User: The target is a bacterial HMA domain-containing protein. Where does this antibody Fv meet it?

Target: MRATFTNLTRRKKIMKYSLRVPDISCQHCKMRISKVFDDIGLKEYEISIEKKTVIVDTEDIKTVLSKMEEIGYPVESYEAL

Starting Fv: VH: QVQLQESGPGLVKPSETLSLTCTVSGFSLLTNSLHWVRQAPGKGLEWLGVIFGSVYDRYNTPFTSRLTISVDTSKNQFSLKLSSVTAADTAVYYCARRYDGGLLHWGQGTLVTVSS VL: EIVLTQSPDFQSVTPKEKVTITCRASQSVSNTLHWYQQKPDQSPKLLIKHASELASGIPSRFSGSGSGTDFTLTINSLEAEDAATYYCQQSRRFPITFGQGTKLEIK

Predicted complex (target, then binder):
Amino acid sequence: MRATFTNLTRRKKIMKYSLRVPDISCQHCKMRISKVFDDIGLKEYEISIEKKTVIVDTEDIKTVLSKMEEIGYPVESYEAL
Amino acid sequence: QVQLQESGPGLVKPSETLSLTCTVSGFSLLTNSLHWVRQAPGKGLEWLGVIFGSVYDRYNTPFTSRLTISVDTSKNQFSLKLSSVTAADTAVYYCARRYDGGLLHWGQGTLVTVSS
Amino acid sequence: EIVLTQSPDFQSVTPKEKVTITCRASQSVSNTLHWYQQKPDQSPKLLIKHASELASGIPSRFSGSGSGTDFTLTINSLEAEDAATYYCQQSRRFPITFGQGTKLEIK
Repeated sequence: MRATFTNLTRRKKIMKYSLRVPDISCQHCKMRISKVFDDIGLKEYEISIEKKTVIVDTEDIKTVLSKMEEIGYPVESYEAL
Repeated sequence: QVQLQESGPGLVKPSETLSLTCTVSGFSLLTNSLHWVRQAPGKGLEWLGVIFGSVYDRYNTPFTSRLTISVDTSKNQFSLKLSSVTAADTAVYYCARRYDGGLLHWGQGTLVTVSS
Repeated sequence: EIVLTQSPDFQSVTPKEKVTITCRASQSVSNTLHWYQQKPDQSPKLLIKHASELASGIPSRFSGSGSGTDFTLTINSLEAEDAATYYCQQSRRFPITFGQGTKLEIK
């Protein structure tokens, strides 16, 4: 058994992030982002059109950032809260 | 305050690799969208690519086989390597940071000449 | 790839006149179109973001309009310091692209 057992027991923490998304402009933008978040199983998020920000709880920020880029709403910067 | 500064050799021989660094301050490298843009003498602006931490990079189509952008957080730098250069790669090279939707913060640019 | 075509390529203008520069995108970029000013031997400077929003510290004589494929940069009363090359840039889709530039000179 040469499987990397320690890699299988690693845990990611759920963290809260603030994402700057300057291309959010309307309810359609918000709906597209929400659908992607729902499809990848995110349970806690807030999308602000006015602030052009997304608040999201995730254990995998890299997947969120990549998905946002794929749907045409690239995050320009982010920070952990 | 935000600053970006390009550095590297000003002269590169044809067929060699052009290597530049951009030293940054006033923001975190890994959590910001970082770009390279060039401008051939007397010509317009040409976007080369972007790196966003360890999440993704994207390159302009003509450069996908020759261009690598990378980050070194220990030095507060991100870098450009462009392989197999020709005279057509002679340009001023700028690093830039996206903020509020546009490229708001720019380095002052560095001229690289490709010549025998 | 989204091609941005500016018009005119070059314009010689008298101070205090109104200047209009256009940018046409080969496909819709919504409002993710930005304008830059570049003076000789200087880095580009962001003027207008998202088609019509003035960047910080930019004089109010500059304005932008448009959405989709047709965009306009206006300098309401040209000043001598506005002699420069102007670029539009879209960030709707990678690769990011710039227009070919419009050079303004003072008569």

Advisor: The modelled site spans target strand residues E76 to E79, helical residues such as L65 and E69, and loop residues including P22, D23 and V75. Numbering runs sequentially along each chain, not by an antibody scheme. Every structure here, and every gain, loss or unchanged result, is a computational estimate rather than a measurement.

User: What does heavy-chain R98N do?

Advisor: In the starting design, our initial incumbent, this CDR-H3 arginine forms a salt bridge with target D23 and rests against E76. The mutant ranks far lower and cannot be placed reliably on the target. Short, neutral asparagine probably lacks the reach and charge to serve this acidic patch.

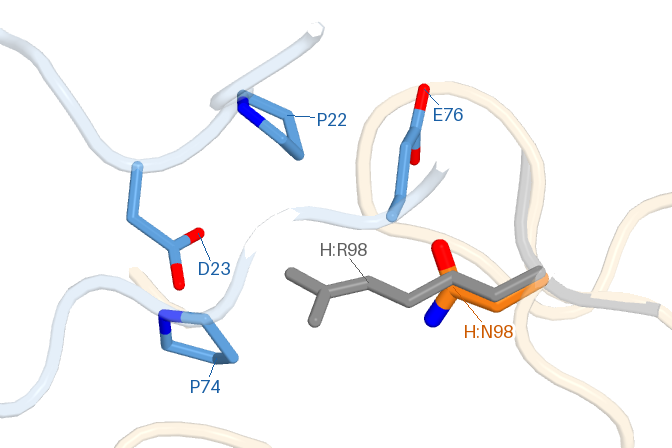
Heavy-chain R98N is overlaid on the earlier pose near target D23 and E76, with the old side chain gray, the new one orange and target residues blue. Each close-up shows one of several predicted models, with close polar atoms joined by dashes; some don't hold up in repeat predictions, and the text doesn't count them.

User: And heavy-chain Y56F?

Advisor: This CDR-H2 tyrosine lies against target E69. Removing its hydroxyl brings a large predicted loss. The mutant's pose is too uncertain to give contacts, but the result suggests that a polar group matters beside the glutamate.

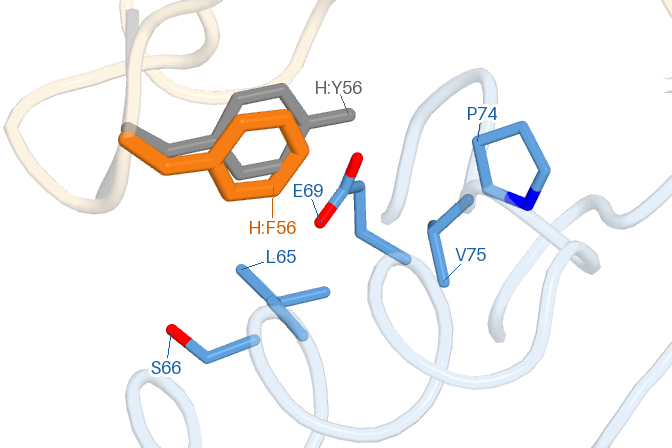
Heavy-chain Y56F is shown with target L65, S66 and E69.

User: What about heavy-chain S54A/G101S?

Advisor: S54 in CDR-H2 hydrogen-bonds to target K62, and the backbone of G101 in CDR-H3 to target E76. The pair scores below the incumbent, with no dependable pose. Alanine lacks serine's hydroxyl, and replacing glycine may restrict the loop, but either replacement could be responsible.

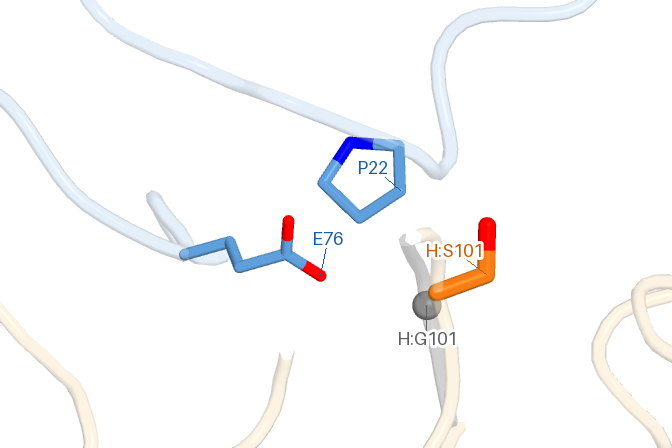
Heavy-chain G101S appears with target P22 and E76.

User: How does heavy-chain G101V/light-chain R92L fare?

Advisor: The glycine has that backbone bond to target E76, while the arginine, in CDR-L3, sits near the similarly charged target R32. Predicted affinity falls steeply, and no trustworthy pose emerges. Branched valine may distort CDR-H3, though its effect cannot be separated from the leucine's.

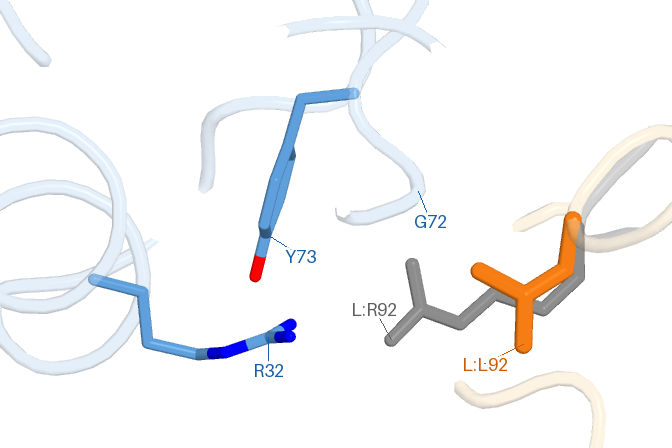
Light-chain R92L is overlaid on the earlier pose beside target R32, G72 and Y73.

User: What happens with light-chain F94S?

Advisor: The CDR-L3 phenylalanine leans on target E69. This mutant ranks higher and becomes the incumbent. Serine makes no persistent target contact, so the benefit may come from removing a bulky, nonpolar ring from beside a carboxylate that prefers water or polar partners.

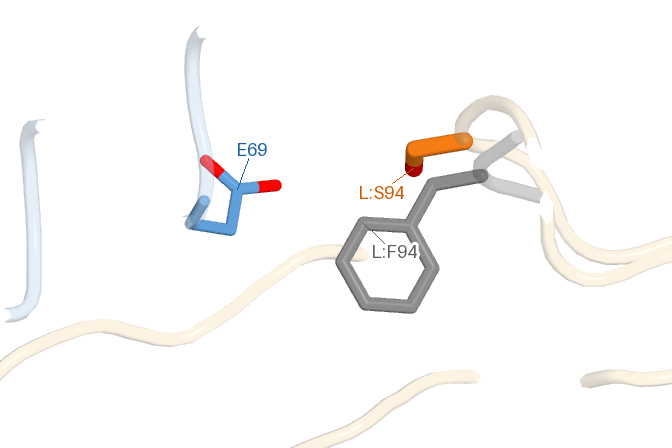
Light-chain F94S is drawn with target E69.

User: Suppose heavy-chain F52L/D57T is added?

Advisor: In CDR-H2, F52 touches target L65, V75, S77 and Y78, whereas D57 has no lasting contact. The result is a predicted gain, and both replacements join the incumbent.

Leucine keeps target L65, V75 and Y78, and threonine stays unengaged. Heavy-chain S33 adds a hydrogen bond to the target E76 backbone, and heavy-chain Y56 now reaches target L65 and S66. Meanwhile, heavy-chain S54, V55 and Y99 let go of target K62, L65 and R20, respectively. The smaller leucine may let the loops settle differently against this hydrophobic patch, but removing aspartate's charge could also contribute.

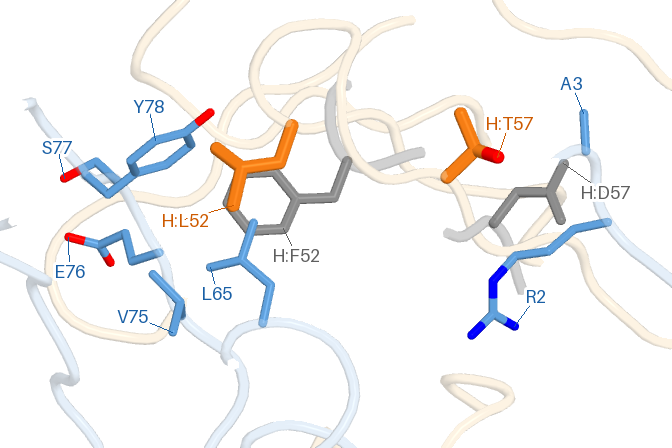
Heavy-chain F52L/D57T is shown with target residues including L65, V75, S77 and Y78.

User: What about heavy-chain R98Y?

Advisor: In the incumbent, the arginine pairs with target D23, hydrogen-bonds to the P74 backbone and touches P22 and E76. Tyrosine scores far below it. Of those contacts only E76 survives, and light-chain R92 loses its bond to the target I71 backbone. Since both asparagine and tyrosine do badly, the position seems to need a long, positively charged side chain.

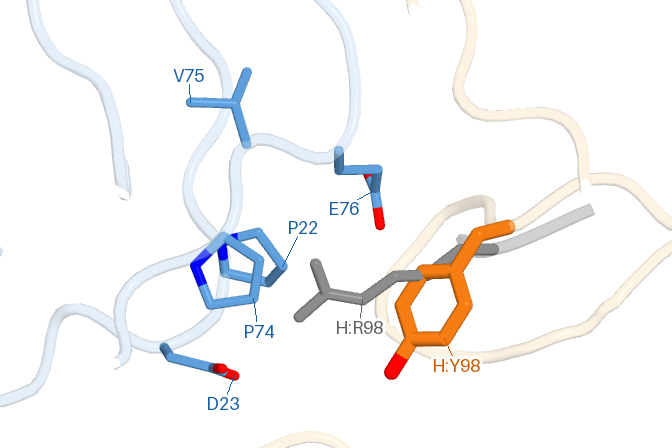
Heavy-chain R98Y appears among target P22, D23, P74 and E76.

User: And heavy-chain L52Y?

Advisor: The leucine nestles against target L65, V75 and Y78. With tyrosine, predicted affinity falls. The new residue keeps L65 and V75 and hydrogen-bonds to the V75 backbone, but loses Y78, while heavy-chain R98 no longer rests on target E76. A compact aliphatic fit appears to be worth more here than the added bond.

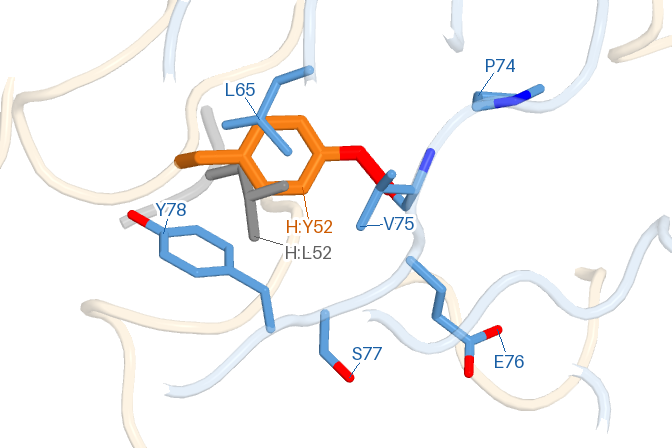
Heavy-chain L52Y is drawn beside target L65, V75 and Y78.

User: How does heavy-chain T31S compare?

Advisor: This CDR-H1 threonine lies against target Y78 and shares a backbone-to-backbone hydrogen bond with it. The mutant ranks about level, so the incumbent stays. Serine retains the bond without the packing, and the light-chain R92 bond to target I71 disappears. The backbone pairing probably matters more than threonine's methyl group.

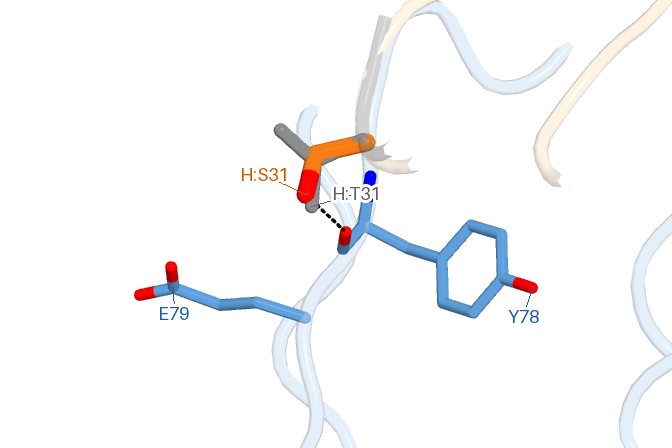
Heavy-chain T31S is shown with target Y78 and E79.

User: What does light-chain R92F do?

Advisor: Although close to target R32, the arginine hydrogen-bonds to the backbone of target I71 and G72. Phenylalanine brings a predicted loss and only grazes G72. Any relief from charge repulsion is apparently outweighed by giving up a flexible, polar side chain.

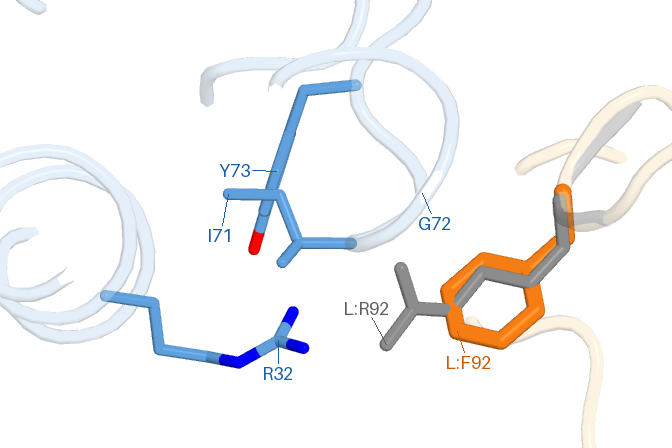
Light-chain R92F appears with target R32, I71, G72 and Y73.

User: And light-chain R92G?

Advisor: This strips away the side chain that reaches target I71 and G72, and the mutant ranks lower than the incumbent. Glycine makes just marginal contact with G72. Bulk alone is therefore unlikely to explain the phenylalanine result: arginine seems to supply something that both replacements lack.

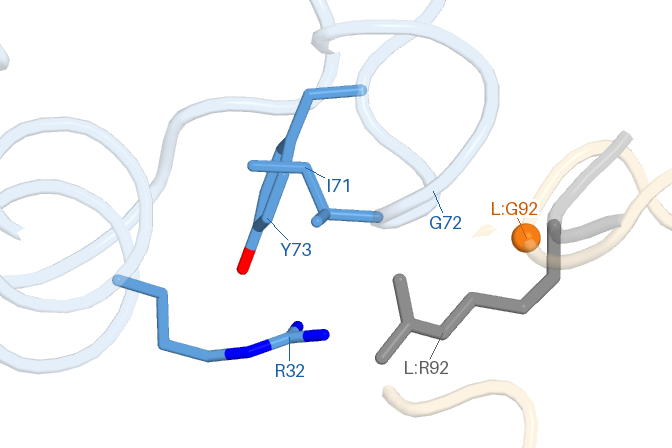
Light-chain R92G is drawn near target R32, I71, G72 and Y73.

User: What happens with heavy-chain S33N?

Advisor: The CDR-H1 serine sits against target E76, bonding to its backbone through both main chain and hydroxyl. Predicted affinity falls sharply. Asparagine keeps the backbone pairing and packing, while its side chain bonds to the target V75 backbone instead. That modest shift does not readily explain so large a loss, though the space may suit only a small residue.

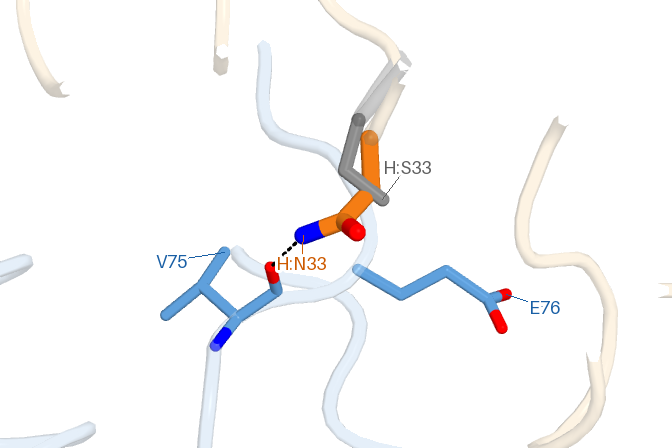
Heavy-chain S33N is shown beside target V75 and E76.

User: How about heavy-chain Y56H?

Advisor: In the incumbent, the tyrosine contacts target L65, S66 and E69 and hydrogen-bonds to E69. Histidine scores about the same and is not carried forward. It preserves the L65 and S66 packing and the E69 bond, although light-chain R92 loses its bond to target I71. Given phenylalanine's large loss in the starting design, a ring that can donate a hydrogen bond seems to be what counts.

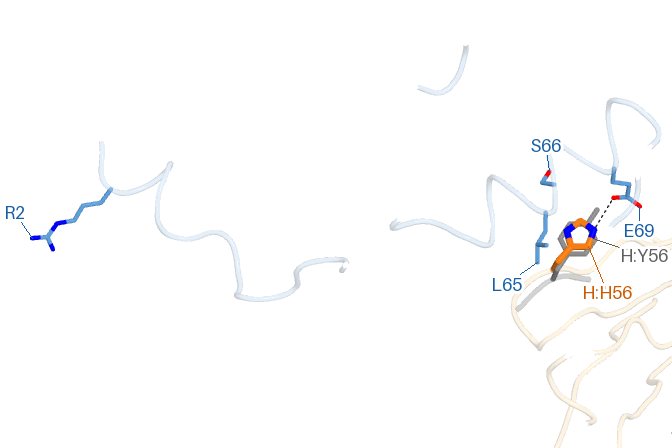
Heavy-chain Y56H appears with target L65, S66 and E69.

User: What does light-chain R92K do?

Advisor: It replaces the arginine bonded to the target I71 and G72 backbone. Predicted affinity is essentially unchanged, and the incumbent remains. Lysine, still near target R32, rests on G72 without those bonds, and light-chain T32 loses touch with target D23. Set against phenylalanine and glycine, this suggests that length and positive charge matter more than the particular hydrogen bonds.

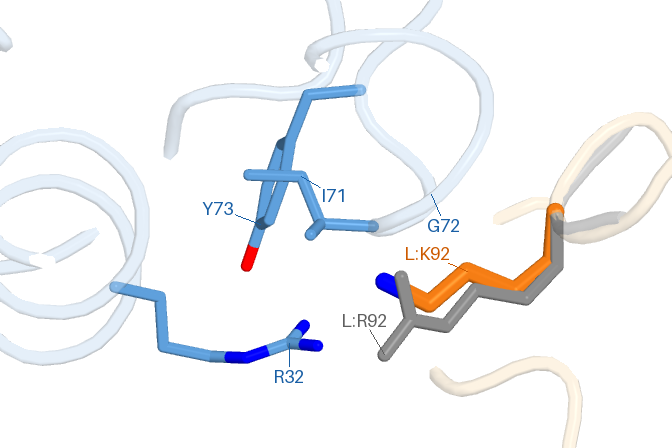
Light-chain R92K is drawn with target R32, I71, G72 and Y73.

User: And light-chain I96W?

Advisor: This CDR-L3 isoleucine has no stable contact with the target. Predicted affinity rises with tryptophan, making this mutant the incumbent. The ring only brushes target P74, but heavy-chain R58 gains a hydrogen bond to target S66, and heavy-chain R98 a salt bridge to target E76. The light-chain R92 bond to target I71 is lost. Tryptophan may act indirectly, filling space and supporting neighbouring loops.

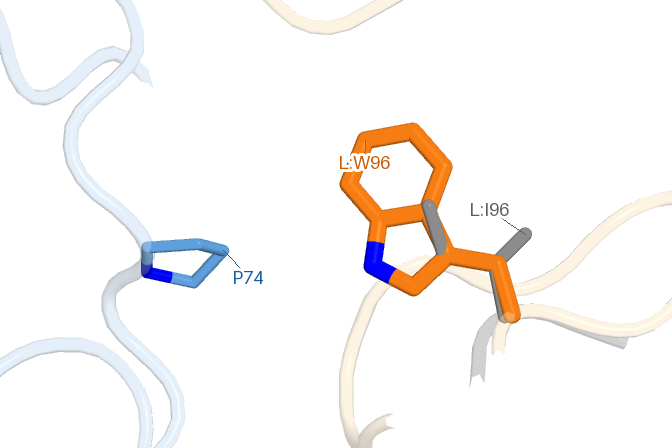
Light-chain I96W is shown with target P74.

User: Which design ranks highest overall?

Advisor: The one carrying heavy-chain F52L/D57T and light-chain F94S/I96W. It scores far above the start, and its interface is predicted with confidence.

Its sequence: VH: QVQLQESGPGLVKPSETLSLTCTVSGFSLLTNSLHWVRQAPGKGLEWLGVILGSVYTRYNTPFTSRLTISVDTSKNQFSLKLSSVTAADTAVYYCARRYDGGLLHWGQGTLVTVSS VL: EIVLTQSPDFQSVTPKEKVTITCRASQSVSNTLHWYQQKPDQSPKLLIKHASELASGIPSRFSGSGSGTDFTLTINSLEAEDAATYYCQQSRRSPWTFGQGTKLEIK

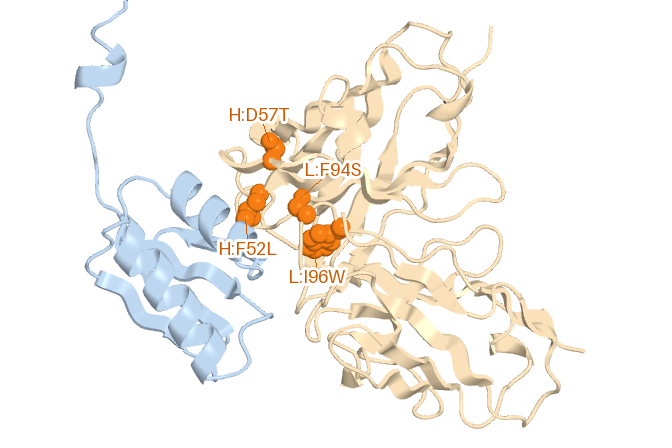
The whole final complex shows the target in pale blue and the binder in pale orange, with side chains that differ from the start as orange spheres.

User: What does this target want from a binder?

Advisor: The predictions favor backbone pairing of heavy-chain T31 and S33 with target Y78 and E76, with threonine or serine at 31 and a small serine at 33. They favor arginine at heavy-chain 98, spanning target D23 and E76, and leucine at heavy-chain 52 against target L65, V75 and Y78, though leucine's gain is seen only together with heavy-chain D57T. Along the target helix, heavy-chain 56 suits a polar ring, tyrosine or histidine, while heavy-chain R58 pairs with target E69.

On the light-chain side, the preference is for arginine or lysine at 92, tryptophan at 96 and serine at 94, whose backbone bonds to target E69 in the final model.

The predictions argue against neutral replacements at heavy-chain 98, asparagine at heavy-chain 33, tyrosine at heavy-chain 52, phenylalanine beside target E69, and phenylalanine or glycine at light-chain 92. Keeping heavy-chain G101 also looks prudent, although that evidence comes only from paired replacements.